Researcher: The surface in question is a mostly helical patch on a GNAT family N-acetyltransferase from Alphaproteobacteria, where nonpolar side chains lie among arginines and a glutamate. A 94-residue minibinder is to cover it.

The target sequence: MQAEVTGFAARHLPGALRLSQEMGWPYRLEDWAFAAAAGHGLALERDGTLIGTALWWPFGQSHANVGMIIVTGAEQGRGHGARLFDGLLDATRGRNVALCSTREGMTLYKRRGFVEVGTIVQHQARLEVAVAGGEGISSATAADLPAIQDFDRRATGLDRAPLVAALARIGRVTIIDGAHGIAGYAISRRFGRGTVVGPVAAESTDDARRLILDQLAGLHGQFVRIDVHGEHGLSDWLARLGLPRTDQGTAMVRGQRPVPDGAARMYALASQSLG

The starting binder: NAKERLKEFVESDEFEEVLEELEEELSEEDEELGRLFVQDMENLLRYFAKEDDEEDDEEFEEALEETEEALLAEHDVDVEDVEILFEEFEEVLS

In silico complex, binder last:
Amino acid sequence: MQAEVTGFAARHLPGALRLSQEMGWPYRLEDWAFAAAAGHGLALERDGTLIGTALWWPFGQSHANVGMIIVTGAEQGRGHGARLFDGLLDATRGRNVALCSTREGMTLYKRRGFVEVGTIVQHQARLEVAVAGGEGISSATAADLPAIQDFDRRATGLDRAPLVAALARIGRVTIIDGAHGIAGYAISRRFGRGTVVGPVAAESTDDARRLILDQLAGLHGQFVRIDVHGEHGLSDWLARLGLPRTDQGTAMVRGQRPVPDGAARMYALASQSLG
Amino acid sequence: NAKERLKEFVESDEFEEVLEELEEELSEEDEELGRLFVQDMENLLRYFAKEDDEEDDEEFEEALEETEEALLAEHDVDVEDVEILFEEFEEVLS
Repeated sequence: MQAEVTGFAARHLPGALRLSQEMGWPYRLEDWAFAAAAGHGLALERDGTLIGTALWWPFGQSHANVGMIIVTGAEQGRGHGARLFDGLLDATRGRNVALCSTREGMTLYKRRGFVEVGTIVQHQARLEVAVAGGEGISSATAADLPAIQDFDRRATGLDRAPLVAALARIGRVTIIDGAHGIAGYAISRRFGRGTVVGPVAAESTDDARRLILDQLAGLHGQFVRIDVHGEHGLSDWLARLGLPRTDQGTAMVRGQRPVPDGAARMYALASQSLG
Repeated sequence: NAKERLKEFVESDEFEEVLEELEEELSEEDEELGRLFVQDMENLLRYFAKEDDEEDDEEFEEALEETEEALLAEHDVDVEDVEILFEEFEEVLS
């Protein structure tokens, strides 16, 4: 039977979990459900069996991320990855598109007009050292959400308001106050093998470190992951805290790069796929 | 159909009451487990309820059941511990 592309739907969640397990990716069912609910996707099926996925997330009308692109090993080498990716490009037509690439995906993405724009450094381990909380950090309330969404827009250059709200609902949300409103925020949530710290956005690297320390203070003894943009120089500091580098990906864009507004920057990601 | 009944259920006061009861029961032994499982189950059910797929009722129900079983396994929750939820589901979805 010929493999068919359909829209990714809730019925594909068990199959998607199996595909990520096959790849050794630490996604849980809940991680798939969260990502799928936040966006859209494609499913590749053969004889009723899910053999591939590809997801995308709109950020306003002019941008999107793509990711969670898998083809089962038995079906690799048959052009399915390119077929799924071309489907994502069609679904995101008219948008600037970003992704985090593995080494294996680089050739495909470059052939489709993607260019490298930075590095993403994965840090993870069981946090064995007790970390003192960051100074000047407070828990966010529901009333803070609009300010957090606006800060995220300034830090990313993207309209991610629905994503930020979804993350806030399931995560621990903290803020740092500045002279003219919030000067940064962080969210941690269960993800994969334990807890991911991200997004982390701030007006300075020092504030980003304070936000990260506060999130880590509650996670002693737990498995922690944080993915950071390499350009901000946090990796050596994270390693000294007991979170070594474990992998690296490549941030890539097709079209125009989003532009931050002011001093706010994104330091750590919600996930490699979501940004 | 089953999808439409699920959609009506997740939007109802009864759904919130079932989730609160389930959280209370699971929290008797492990408060963190009760909170996390209920949060994940709610998100799963709401995602299934809003899906635009053209599957028939049998395929929908099989996928939902398989997904619920996977969630139970991921949280190490016995089916007996969530019997209240399944009883309410049976009344609403059947």

Modeller: All structures and outcomes here are computed, not measured. The starting binder has no reliable placement on the target.

Researcher: The first round is E74Y, in binder helix 4. How does it fare?

Modeller: It ranks worse, so the start stays. Neither version settles into a dependable pose, so contacts cannot say why.

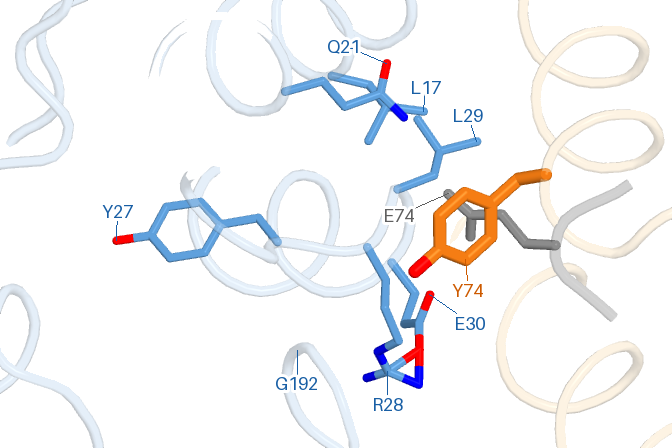
E74Y, with the old side chain gray, the new one orange, and target residues including R28, L29 and E30 blue. Each close-up shows one of several predicted models, with close polar atoms joined by dashes; the text counts only contacts that most of the models share.

Researcher: What about A70V, in the same helix?

Modeller: Predicted affinity increases, making this the best design so far. The binder now has a defined pose, with its V70 against target L29. Valine's two extra methyl groups plausibly supply a hydrophobic contact that alanine is too short to make.

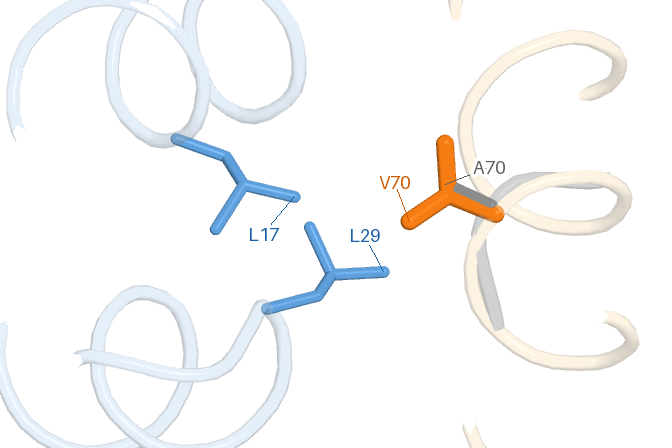
A70V with target L17 and L29.

Researcher: And Y47F, in helix 3?

Modeller: Predicted binding is weaker, so tyrosine stays. Binder Y47 lies across target A9, A10, L13, A36 and A37, a nonpolar patch suited to a ring. Removing only the hydroxyl leaves the pose uncertain, which those contacts don't explain.

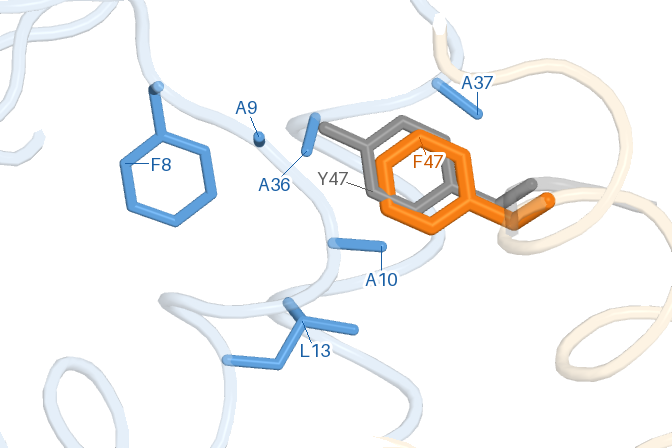
Y47F with target F8, A9, A10, L13, A36 and A37.

Researcher: What does E16D do in helix 2?

Modeller: The rank is essentially unchanged, and the edit is dropped. Neither acid makes lasting contact with the target.

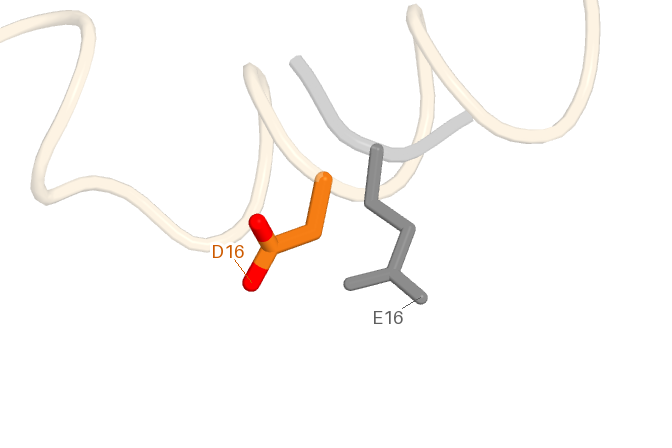
E16D, with no target residue near enough to draw.

Researcher: How about E55Y, in a loop?

Modeller: Predicted affinity holds about level, so glutamate stays. Binder E55 forms a salt bridge with target R11, while tyrosine rests against that arginine and hydrogen-bonds to its backbone. One interaction seems to compensate for the other.

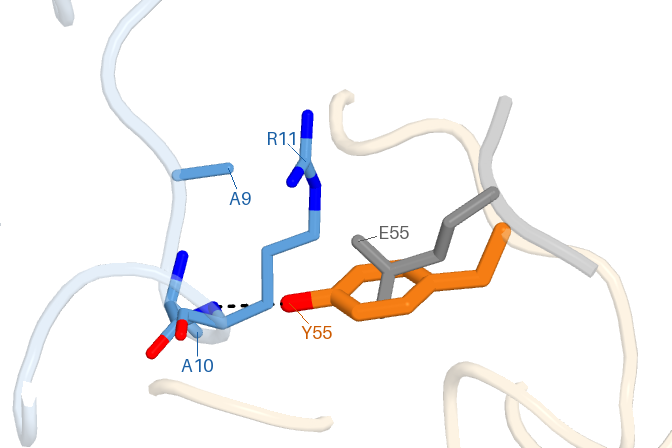
E55Y with target A9, A10 and R11.

Researcher: What happens with E74D?

Modeller: It ranks better and is carried forward with A70V. Binder E74 touches target R28 and L29 and hydrogen-bonds to the L29 backbone, but sits near the like charge of target E30. The shorter aspartate gives up those contacts and lies against E30. The charges remain close, so the gain has no obvious explanation.

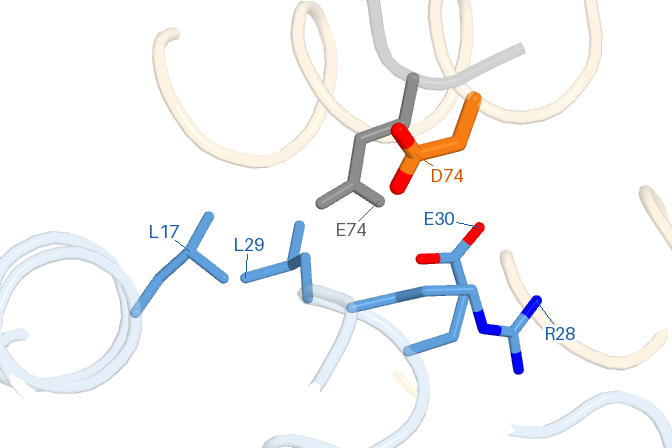
E74D with target L17, R28, L29 and E30.

Researcher: And D40A, in helix 3?

Modeller: Predicted affinity decreases sharply, and aspartate stays. Binder D40 also lies against target E30. Removing a like charge might seem helpful, yet with alanine the binder has no clear placement.

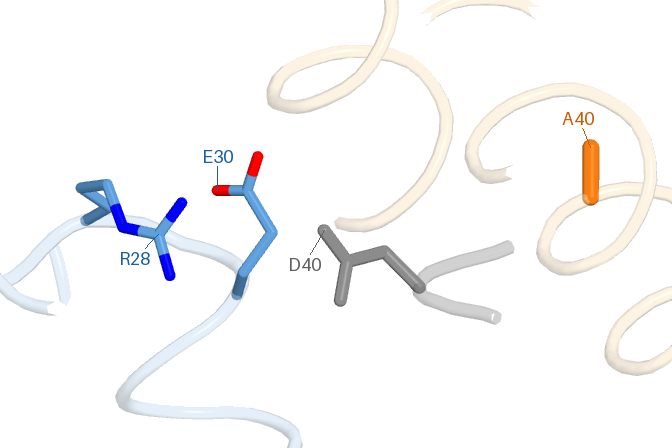
D40A laid onto the earlier design's pose, with target R28 and E30.

Researcher: What about G34A, also in helix 3?

Modeller: It ranks far worse and is discarded. Binder G34 has no persistent target contact, but alanine makes the pose unreliable. Perhaps the added methyl crowds the binder's own fold, though the interface offers no evidence.

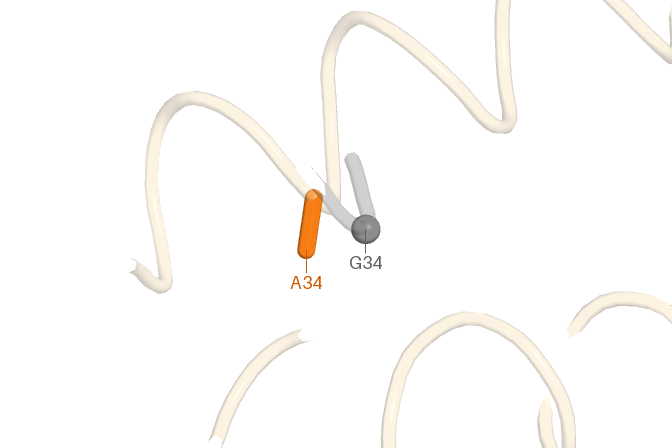
G34A laid onto the earlier design's pose, with no target residue near enough to draw.

Researcher: How does the loop edit E51A fare?

Modeller: Predicted binding is stronger, so the best design so far now carries A70V, E74D and E51A. Neither side chain at binder position 51 steadily touches the target, but binder A63 gains a contact with target P14. The effect may be indirect, through a shift in how helix 4 sits.

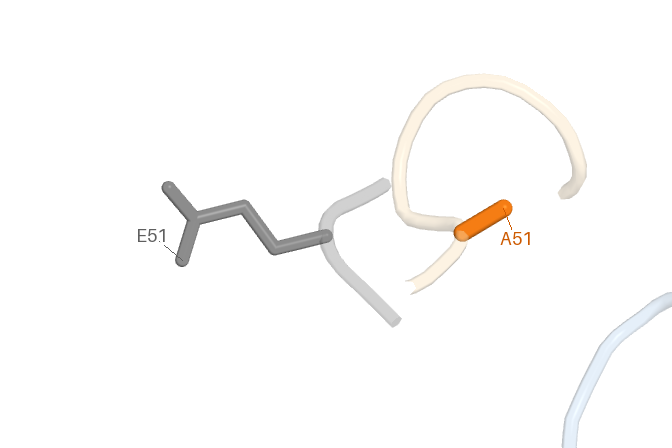
E51A, with the old binder laid onto the new pose and no target residue near enough to draw.

Researcher: And L71F, in helix 4?

Modeller: Predicted affinity decreases greatly, so leucine stays. Both side chains touch target E30, but with phenylalanine, binder A63 and T67 lose target P14, and binder D74 no longer rests on E30. The bulkier ring probably levers the helix away.

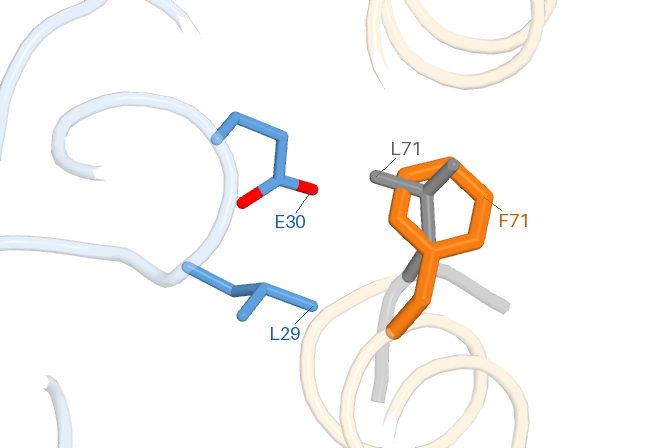
L71F with target L29 and E30.

Researcher: What does Y47W do?

Modeller: That ranks far worse and is set aside. Tyrosine covers target L13 and the four nearby alanines, whereas tryptophan yields no trustworthy pose. Its double ring may be too large for this patch.

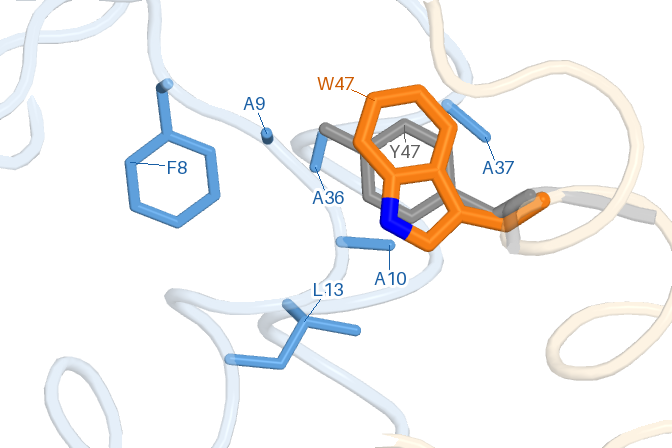
Y47W with target F8, A9, A10, L13, A36 and A37.

Researcher: What about Y47F on the present design?

Modeller: This time predicted binding is about the same, and tyrosine is retained. Phenylalanine keeps tyrosine's contacts and adds target F8, suggesting the hydroxyl is dispensable here. The same edit ranks worse before E74D and E51A are present, so its effect appears to depend on the rest of the binder.

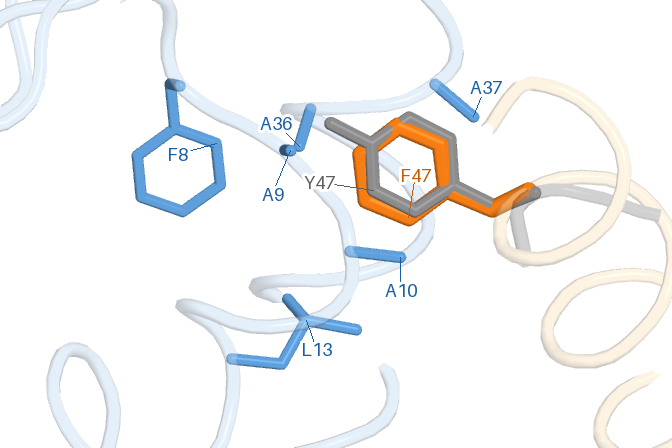
Y47F with target F8, A9, A10, L13, A36 and A37.

Researcher: And D74Y?

Modeller: Predicted binding is much weaker, so aspartate stays. Its contact with target E30 gives way to an unresolved pose. Tyrosine has now lost to both acids here, so simply removing the negative charge seems insufficient.

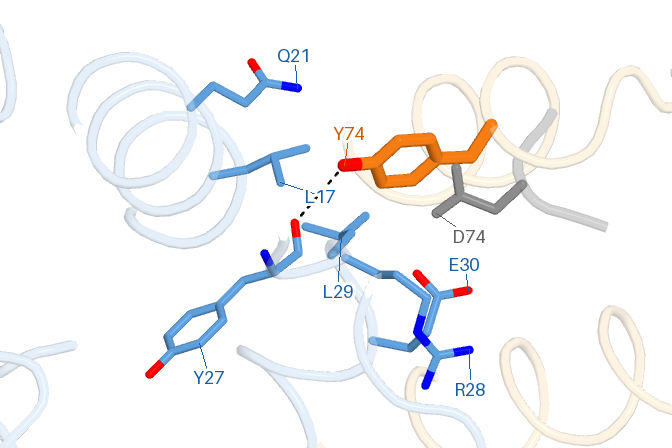
D74Y with target L17, Q21, Y27, R28, L29 and E30.

Researcher: How does D40R turn out?

Modeller: It ranks far worse and is dropped. Arginine could in principle pair with target E30, which binder D40 touches, but no reliable pose emerges. Since alanine also loses, aspartate may serve a structural role that the contacts don't reveal.

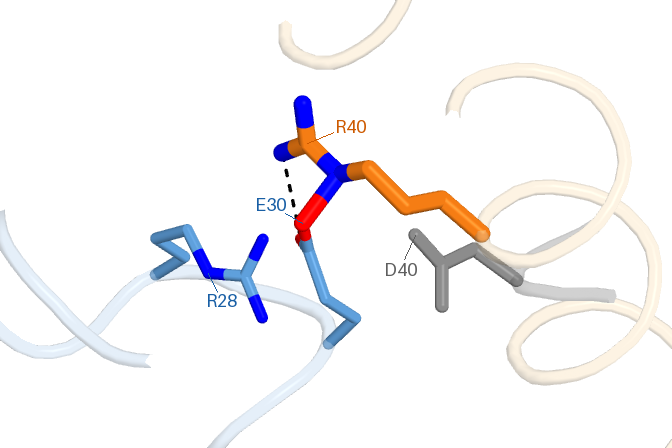
D40R with target R28 and E30.

Researcher: What about T67I, in helix 4?

Modeller: There is a large decrease in predicted affinity, and threonine stays. Binder T67 fits against target P14 and L29, while isoleucine leaves the placement in doubt. Although both neighbours are nonpolar, the space may be too tight for a larger side chain.

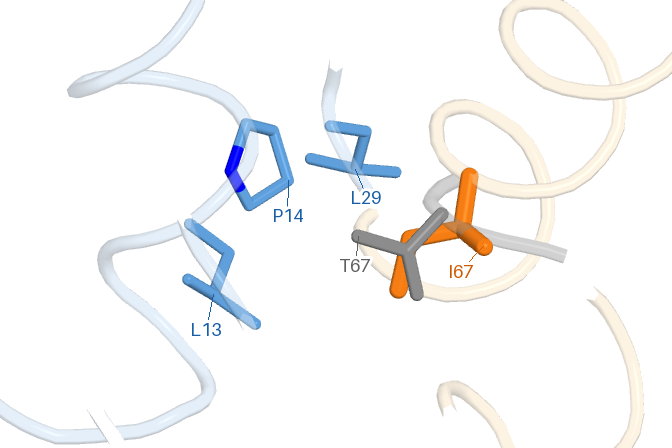
T67I with target L13, P14 and L29.

Researcher: And a round with D74E?

Modeller: The reversal ranks far worse, so aspartate remains. Glutamate trades packing against target E30 for contact with target L29 and a hydrogen bond to its backbone, still near E30's charge. Both comparisons favor the shorter acid, so an added hydrogen bond is no guarantee of a gain.

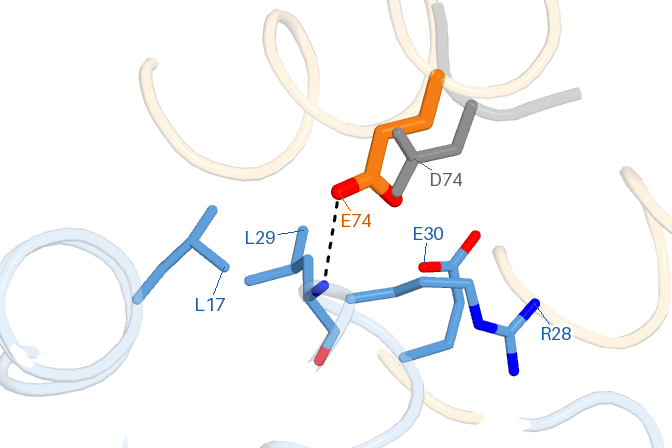
D74E with target L17, R28, L29 and E30.

Researcher: What does Y47R do?

Modeller: Predicted binding is far weaker, and tyrosine stays. The ring's contacts with the target's alanine-rich patch give way to an uncertain pose. A flexible, charged side chain is probably a poor match for that nonpolar surface.

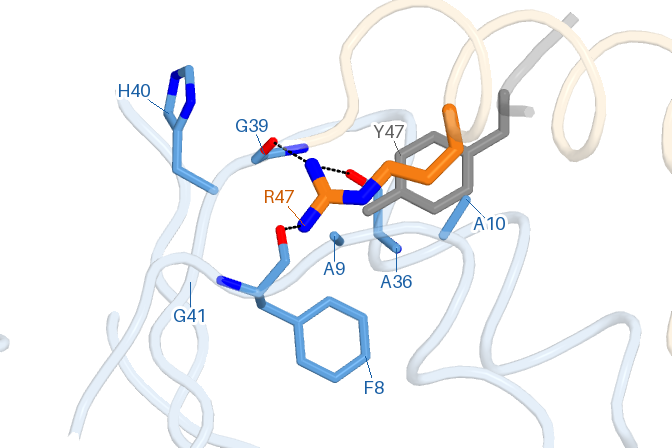
Y47R with target residues including F8, A9, A10 and A36.

Researcher: Which design is best overall?

Modeller: The one with A70V, E74D and E51A, which ranks far better than the start and has a confidently predicted interface.

Its sequence: NAKERLKEFVESDEFEEVLEELEEELSEEDEELGRLFVQDMENLLRYFAKADDEEDDEEFEEALEETEEVLLADHDVDVEDVEILFEEFEEVLS

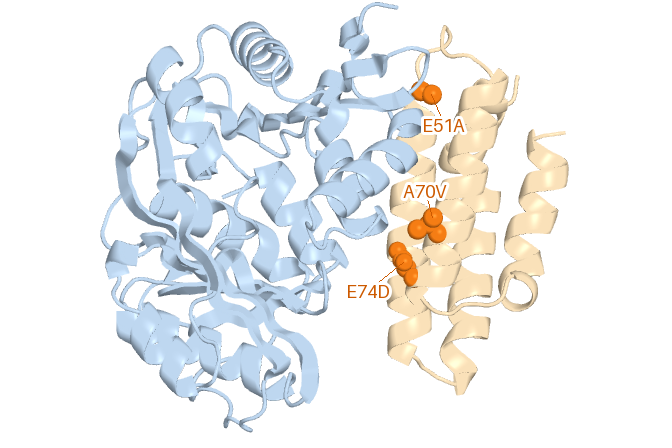
The final complex, with the target pale blue, the binder pale orange and the side chains changed by E51A, A70V and E74D as orange spheres.

Researcher: So what does this target want from a binder?

Modeller: The predictions favor an interface carried by binder helices 3 and 4. Helix 3 does best with a single aromatic ring at position 47, over target L13 and the surrounding alanines, with tyrosine more dependable than phenylalanine. Helix 4 favors modestly sized side chains: V70 on target L29, T67 on target P14 and L29, and L71 on target E30.

Polar contacts surround these. Binder E55 and E59 form salt bridges with target R11, and binder E66 with target R18. Binder H75 hydrogen-bonds to target E30, and binder Q39 to the backbone of target R169. Of these binder positions only 55 is varied, and it tolerates tyrosine.

The predictions also favor aspartate at binder positions 40 and 74, despite the target's nearby negative charge, and glycine at 34 and alanine at 51, outside the interface. They argue against tryptophan or arginine at 47, extra bulk at 67, 71 or 74, and replacing an acid merely because it faces another.